Side-chain swaps in a nanobody against a Kribbella recombinase family protein

The target is a recombinase family protein from Kribbella, possibly a single domain of it. Its sequence is: MTGKAPAVAYVNANLLITESEVTRVRESMARFADEWGYDLDRVHVEDRTSGRSAFNAMVTQLTAEDITTVLVPSLHHFAGIGHPVEVKNHLQLLTAGRVIPTGTT

The site is a mostly helical surface, with hydrophobic side chains among polar ones and charged residues in the adjoining loops. The binder is a nanobody that starts as: QVQLVETGGGLVQPGGSLRLSCTASGFTSDIASYTWYRQAPGKQRELVAVIKVINDKTNYTDSVRGRFTISRDNTKNMVYLQMNSLKPEDTAVYYCNVNLGSSWGQGTQVTVSS

In silico complex, binder last:
């Protein structure tokens, strides 16, 4: 906890078939955060009913709390927001930080 | 809902300057960041400059760094983009945005041509 950099995560559950897959992705991201020294504050999950409100909440948190690290399973999770590489670039400019794809394992 | 109105665009020669303004109105209490985007014909809208409300920290895309300056007046819910040393590749419709959100104004056209 002490010395860990704060981070948030974004997951587009619409890309995942089952609730067990969503759980596995969330657990994988938590393990990634622990392994690489991030204090993962919140996982923002977009689902069928949320439109882009989870993404909007993440942006609000990033700017209000001056958090510079965003974890995502892969950039394709941004496809509901815009072109994945451009969404990454915009988030990196907003935060002056990094968007890190954690991969699925 | 936030309403966004962009002004200050125009036709300018290469090397010239323009100052864009954006007024935010409506539900403005939750604004945490202001951004300027631009969209050239046939291209996707790209973020150009950002300012965070909490600490006034700014950032810029590489193509405008050192030439453009974002600033704001928190007493008027206004944000500005000072554009210096303009180039033809800066030609675009410029939009402001709040919180990387999905609400957009009509934008303001900037045309840089000799």
């Amino acid at each position: 906890m002490t010395g860990k950099a704060p981070a948030v995560a974004y997951v587009n559950a619409n890309l995942l078939i089952t609730e067990s897959e969503v759980t596995r992705v969330r657990e994988s991201m938590a393990r990634f955060a622990d392994e690489w020294g991030y204090d993962l504050d919140r996982v923002h999950v977009e689902d069928r009913t949320s439109g882009r409100s989870a993404f909007n909440a993440m942006v609000t948190q990033l700017t209000a709390e001056d958090i510079t690290t965003v974890l995502v399973p892969s950039l394709h999770h941004f496809a509901g927001i815009g072109h994945p590489v451009e969404v990454k670039n915009h988030l990196q400019l907003l935060t002056a930080g990094r968007v890190i794809p954690t991969g699925t394992t | 809902q936030v309403q966004l109105v962009e002004t200050g665009g125009g036709l300018v020669q290469p090397g010239g300057s323009l100052r864009l303004s954006c007024t935010a109105s409506g539900f403005t209490s939750d604004i945490a960041s202001y951004t300027w985007y631009r969209q050239a014909p046939g291209k996707q809208r790209e973020l150009v400059a950002v300012i965070k409300v909490i600490n006034d920290k700014t950032n810029y895309t590489d193509s405008v760094r050192g030439r453009f300056t974002i600033s704001r007046d928190n007493t008027k819910n206004m944000v500005y983009l000072q554009m210096n040393s303009l180039k033809p590749e800066d030609t675009a419709v410029y939009y402001c945005n709040v919180n990387l959100g999905s609400s957009w104004g009509q934008g303001t056209q900037v045309t840089v041509s000799s």

None of these binders has been made or tested, and every structure and binding effect is a computed prediction. Residues are numbered sequentially along each chain, without an antibody numbering scheme. Each variant is built from and compared with the parent, the best design so far.

In the starting model, the binder's framework residues Y37 and L47 rest on target H90. Its CDR2 loop meets target D66, L93 and L94, and its CDR3 loop meets target R52, V59 and L94.

How would N99V+S102R change the binder's engagement with the target? In CDR3, N99 grazes target V59 and T60, while S102 rests against target R52. The pair weakens predicted engagement and is dropped. No reliable pose emerges. Placing one arginine beside another could cause repulsion, but this variant cannot separate the two swaps.

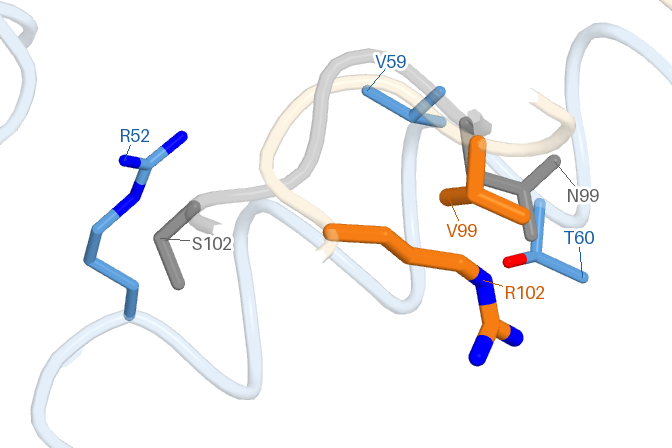
N99V+S102R is shown near target R52, V59 and T60, with old side chains gray, new ones orange and target residues blue. In every panel, a dashed line is a polar contact in that particular model; the discussion ignores those that don't recur across predictions.

How does I54L+L100G rate as a change to binding? I54 in CDR2 only brushes target T63 and A64. L100 in CDR3 lies against target V59 and L94, and its backbone hydrogen-bonds to target R52. The change is most likely very harmful, so the parent stays. The model cannot place this variant with confidence. Glycine removes a hydrophobic side chain and loosens the loop, a plausible cause, though I54L may contribute.

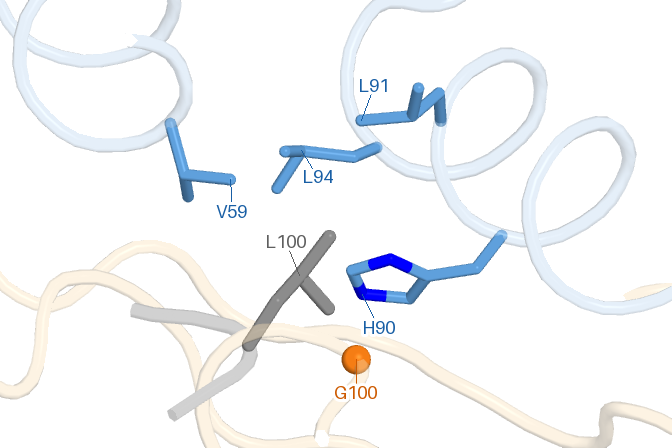
L100G is shown with target V59, H90, L91 and L94.

Is the L100Y variant, which replaces that same leucine against target V59 and L94, predicted to bind more strongly? No, it appears comparable and is not kept. The tyrosine retains the backbone bond to target R52, contacts F55, I81, E86, V87 and H90, and hydrogen-bonds to E86. Binder T35 gains contact with target H90, binder V50 with target L93, and binder R45 forms a salt bridge with target E86, while binder Y37 stops leaning on H90. The gains may simply offset what the rearrangement gives up.

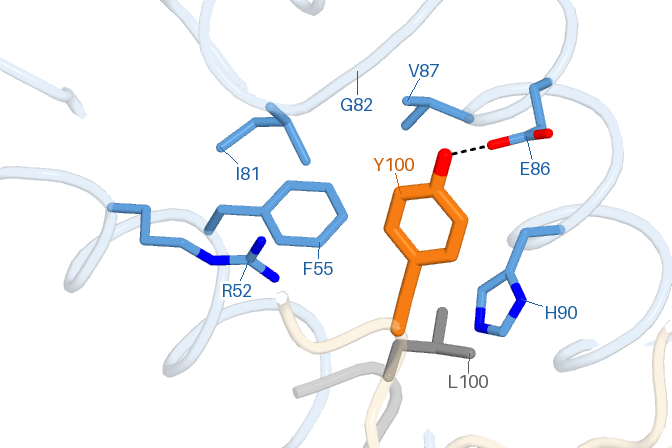
L100Y is shown with target R52, F55, I81, E86, V87 and H90.

Is the binder worse than the parent after N99V alone, at the position that grazes target V59 and T60? Yes, it is predicted to bind worse, and the swap is discarded. There is no dependable pose to explain why. Since the asparagine makes so little contact, it may support a CDR3 shape that the branched valine disfavors.

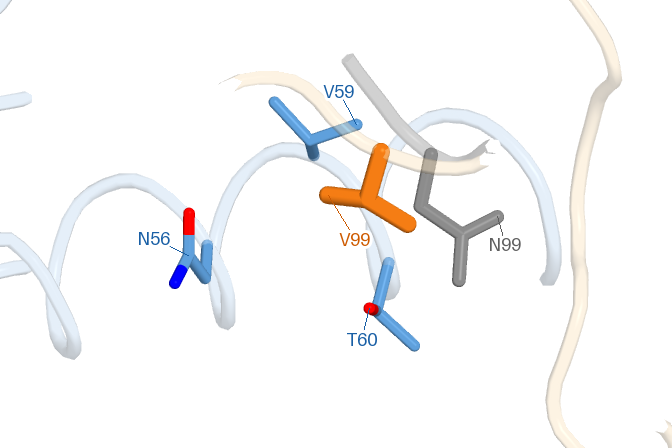
N99V is overlaid on the parent's pose beside target N56, V59 and T60.

What would N55D+N59L do to engagement? In CDR2, N55 sits at the edge of target D66, while N59 contacts target L93 and hydrogen-bonds to its backbone. Predicted engagement falls sharply, and the parent stands. With no trustworthy pose, both swaps remain suspects: aspartate brings negative charge near target D66, and a leucine side chain cannot make the hydrogen bond.

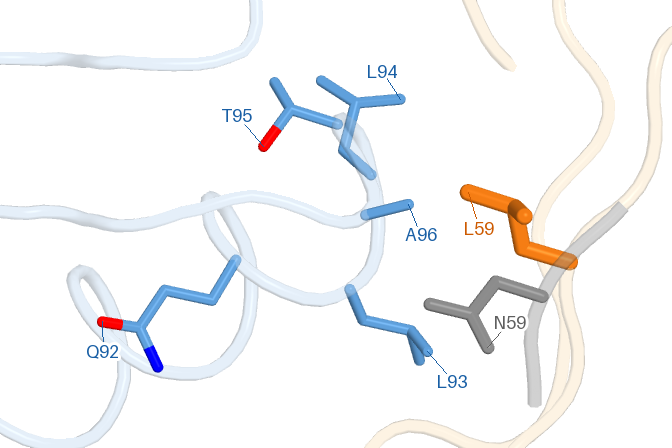
N59L is shown with target Q92, L93, L94, T95 and A96.

How should K52I+S102Q be rated? Binder K52, in CDR2, forms a salt bridge with target D66, and binder S102 touches target R52. The pair is predicted to harm binding and is left behind. The bound arrangement is uncertain. Isoleucine cannot pair with an aspartate, which could account for the loss, but the effect of S102Q is not isolated.

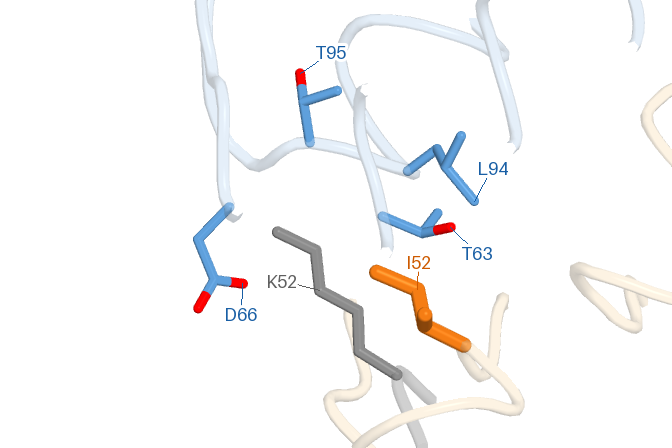
K52I is shown with target T63, D66, L94 and T95.

Is G101R, at a CDR3 glycine that just reaches target R52, predicted to bind more strongly? No, it appears to bind far more weakly and is rejected. The model finds no convincing placement. The new arginine may be repelled by target R52, or its long side chain may be hard to accommodate.

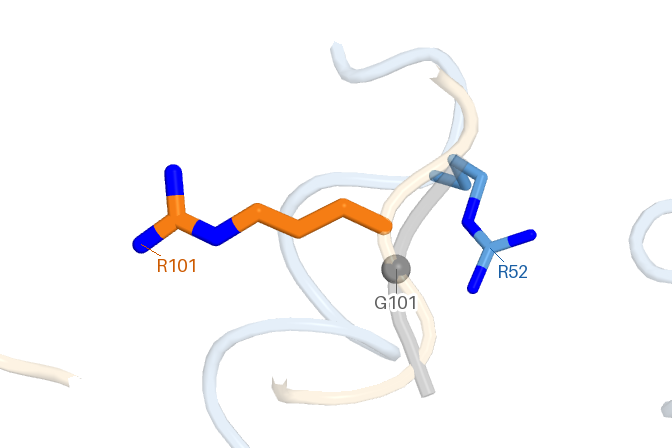
G101R is overlaid on the parent's pose beside target R52.

Does K52R, which replaces a lysine paired with target D66, make a worse binder than the parent? No, it is predicted to bind better and becomes the new parent. Binder R52 keeps the salt bridge, lies against target T63 and hydrogen-bonds to the backbone of target L94. Binder L47, V50 and I54 gain contacts with target N89, L93 and T63 respectively, while binder L100 loses target L94. Arginine's broad guanidinium group probably helps by serving a carboxylate and a backbone carbonyl at once.

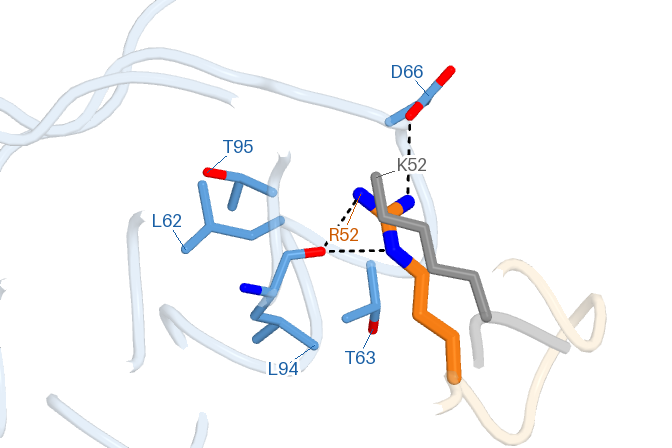
K52R is shown with target L62, T63, D66, L94 and T95.

How would I54V alter engagement, now that this CDR2 isoleucine rests on target T63 and A64? It leaves predicted engagement about the same, and isoleucine stays. Valine, shorter by one carbon, holds T63 but gives up A64, suggesting that the latter contact matters little.

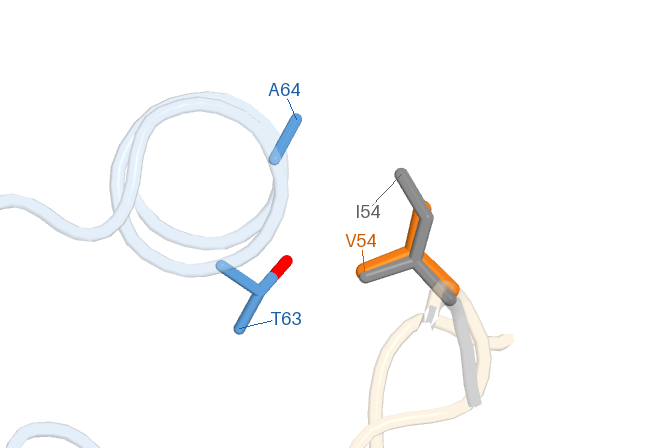
I54V is shown with target T63 and A64.

How does N55Y rate, given that binder N55 only skims target T63 in this parent? It is most likely very harmful to binding and is not adopted. The tyrosine finds no stable contact, and binder L47, V50 and I54 lose their hold on target N89, L93 and T63. The bulky ring may disturb CDR2 and shift how the whole face sits.

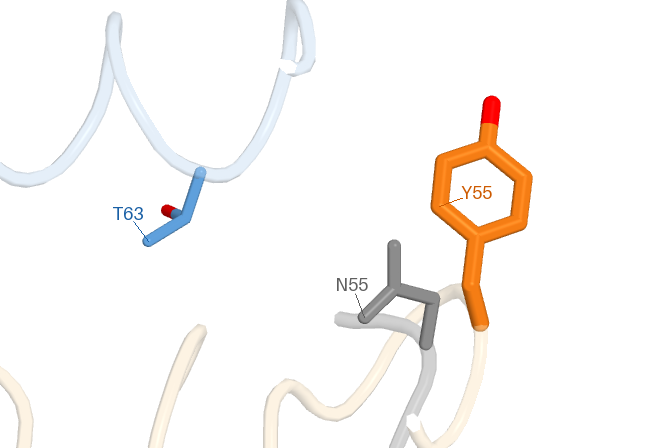
N55Y is shown with target T63.

Is the S33H variant predicted to bind more strongly? The serine, in CDR1, scarcely reaches target H90 and L94. Yes, the variant appears stronger, and S33H joins K52R in the parent. The histidine hydrogen-bonds to target H90 and lies against L94, although binder I54 loses contact with target T63. The ring seems to span a gap that serine leaves open, offering both a polar atom and a packing surface.

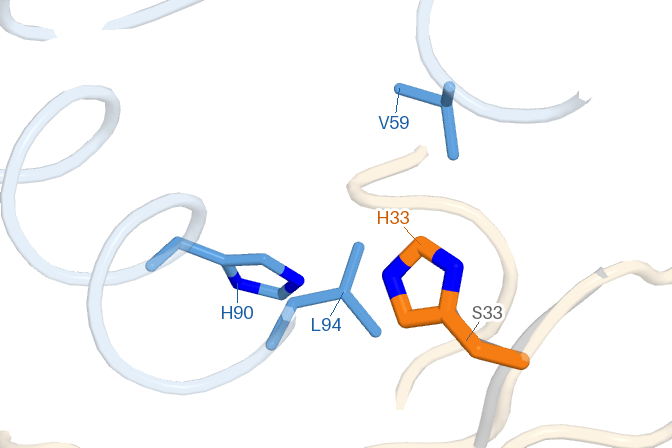
S33H is shown with target V59, H90 and L94.

Is the binder worse after K57N, which replaces a CDR2 lysine salt-bridged to target D66? Yes, it is predicted to bind far worse, so lysine stays. The asparagine makes no lasting contact, and binder R52 loses the hydrogen bond it makes in the parent to the backbone of target T63. A short, neutral side chain probably forfeits both the attraction to D66 and some support for the neighboring contacts.

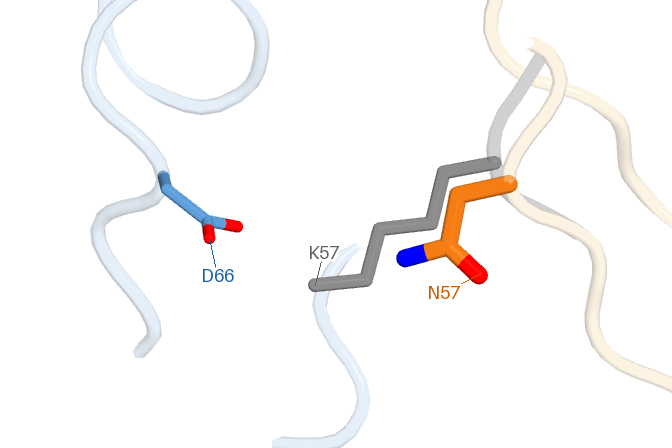
K57N is shown with target D66.

How would G101V change engagement at the CDR3 glycine bordering target R52? Predicted engagement is essentially unchanged, and the swap is not carried forward. Valine also only brushes that arginine. Glycine therefore seems dispensable, and the earlier G101R result may reflect charge or length, though that variant has a different parent.

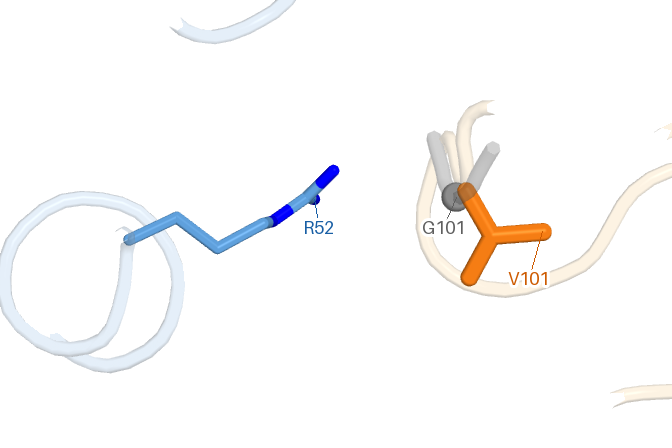
G101V is shown with target R52.

How does the binder swap R52N rate? The parent's arginine pairs with target D66, lies on T63 and hydrogen-bonds to the backbones of T63 and L94. The swap is predicted to be very harmful to binding and is dropped. No credible pose results. Asparagine is uncharged and probably too short to link these partners.

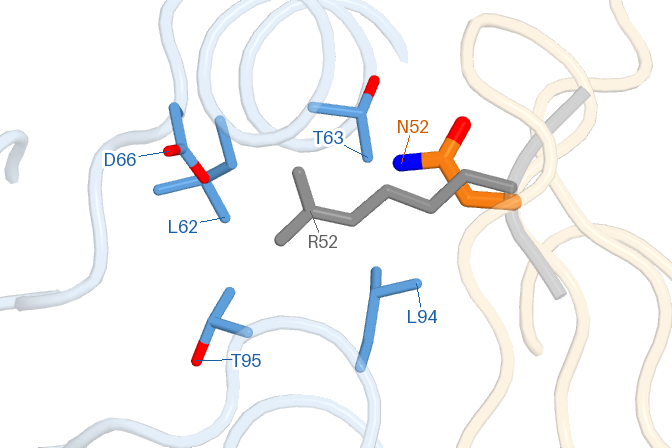
Binder R52N is shown with target L62, T63, D66, L94 and T95.

Is R52Q, at the same binder arginine linking target T63, D66 and L94, predicted to bind more strongly? No, it appears weaker, and arginine is retained. Glutamine touches T63 and L94 and keeps the bond to the L94 backbone, but lacks the salt bridge and the T63 backbone bond. Binder I54 also loses target A64. Greater reach may explain why glutamine costs less than asparagine, while neither supplies the positive charge.

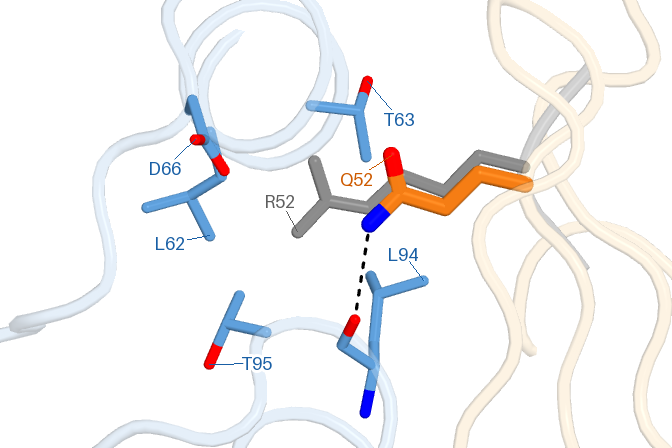
Binder R52Q is shown with target L62, T63, D66, L94 and T95.

Does A32V+L100F leave the binder worse than the parent? A32 in CDR1 hardly meets target T63. Binder L100 now rests on target F55, V87 and H90, with its backbone bonded to target R52. No, the variant is predicted to bind better, and both swaps enter the parent. The valine settles against target T63. The phenylalanine keeps the backbone bond and nestles among target F55, V59, H90, L91 and L94. Both plausibly improve packing, and neither can be credited alone.

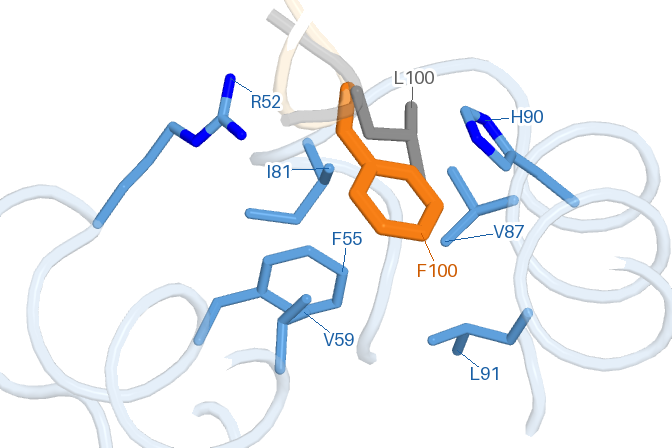
L100F is shown with target R52, F55, V59, I81, V87, H90 and L91.

What would V50G do to engagement, where the CDR2 valine covers target L93 and L94? It greatly weakens predicted engagement, so valine stays. Glycine retains only a faint contact with L93. Binder R52 loses its bond to the target T63 backbone, and framework T61 loses contact with target L93. Removing the valine probably leaves a hollow over the leucines and unsettles the surrounding residues.

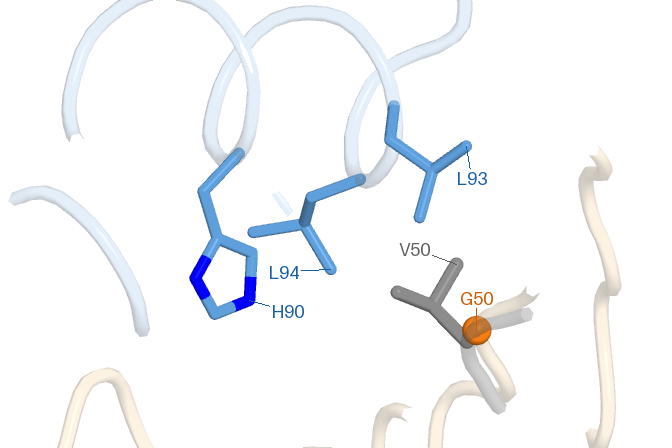
V50G is shown with target H90, L93 and L94.

How does N55Q+N59A rate? Binder N55 lightly touches target T63, and binder N59 lies against target L93 and bonds to its backbone. The pair is most likely harmful to binding and is not kept. Glutamine gains a hydrogen bond to the T63 backbone, while alanine still touches L93 but cannot bond to it. Binder V32, I54 and T61 lose contact with target T63, A64 and L93 respectively. The new bond apparently fails to repay these losses, though the blame cannot be divided between the swaps.

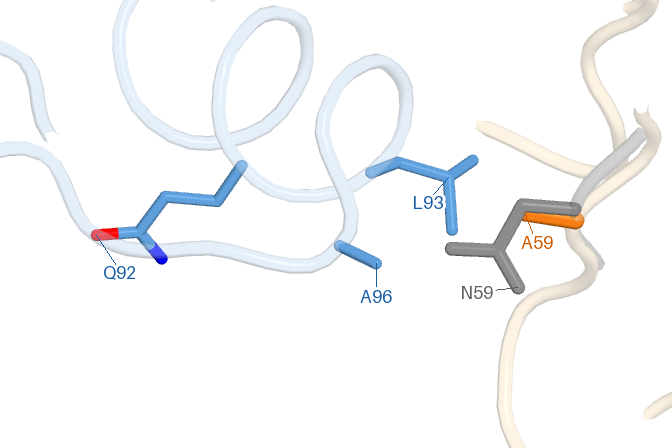
N59A is shown with target Q92, L93 and A96.

The best design overall carries A32V+S33H+K52R+L100F. It has a confidently modelled interface and is predicted to bind far better than the starting nanobody. Its sequence is: QVQLVETGGGLVQPGGSLRLSCTASGFTSDIVHYTWYRQAPGKQRELVAVIRVINDKTNYTDSVRGRFTISRDNTKNMVYLQMNSLKPEDTAVYYCNVNFGSSWGQGTQVTVSS

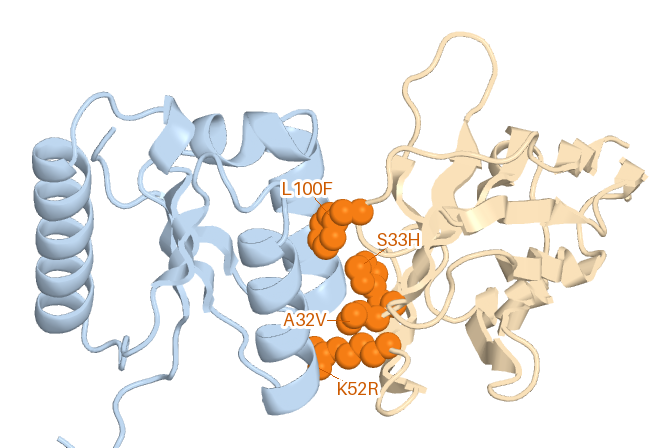
The whole final complex shows the target in pale blue and the binder in pale orange, with side chains that differ from the start as orange spheres.

The predictions favor a binder that meets target D66 with long, positively charged side chains: lysine at binder position 57, and arginine at 52, where it also reaches the backbone of target T63 and L94. They favor hydrophobic cover for target L93 and L94 from binder V50, with binder N59 bonding to the L93 backbone. At target H90 they favor histidine at binder position 33, alongside binder T35, Y37 and L47. Phenylalanine at 100, in the hydrophobic patch around target F55 and L91, and valine at 32, against target T63, are favored as a pair.

Valine at binder position 54 or 101 appears tolerated without benefit, as does tyrosine at 100. The predictions argue against neutral replacements at 52 or 57, and against glycine at 50 and probably at 100. They also warn against tyrosine at 55, valine at 99 and arginine at 101, so a position that makes little contact with the target is not necessarily free to change.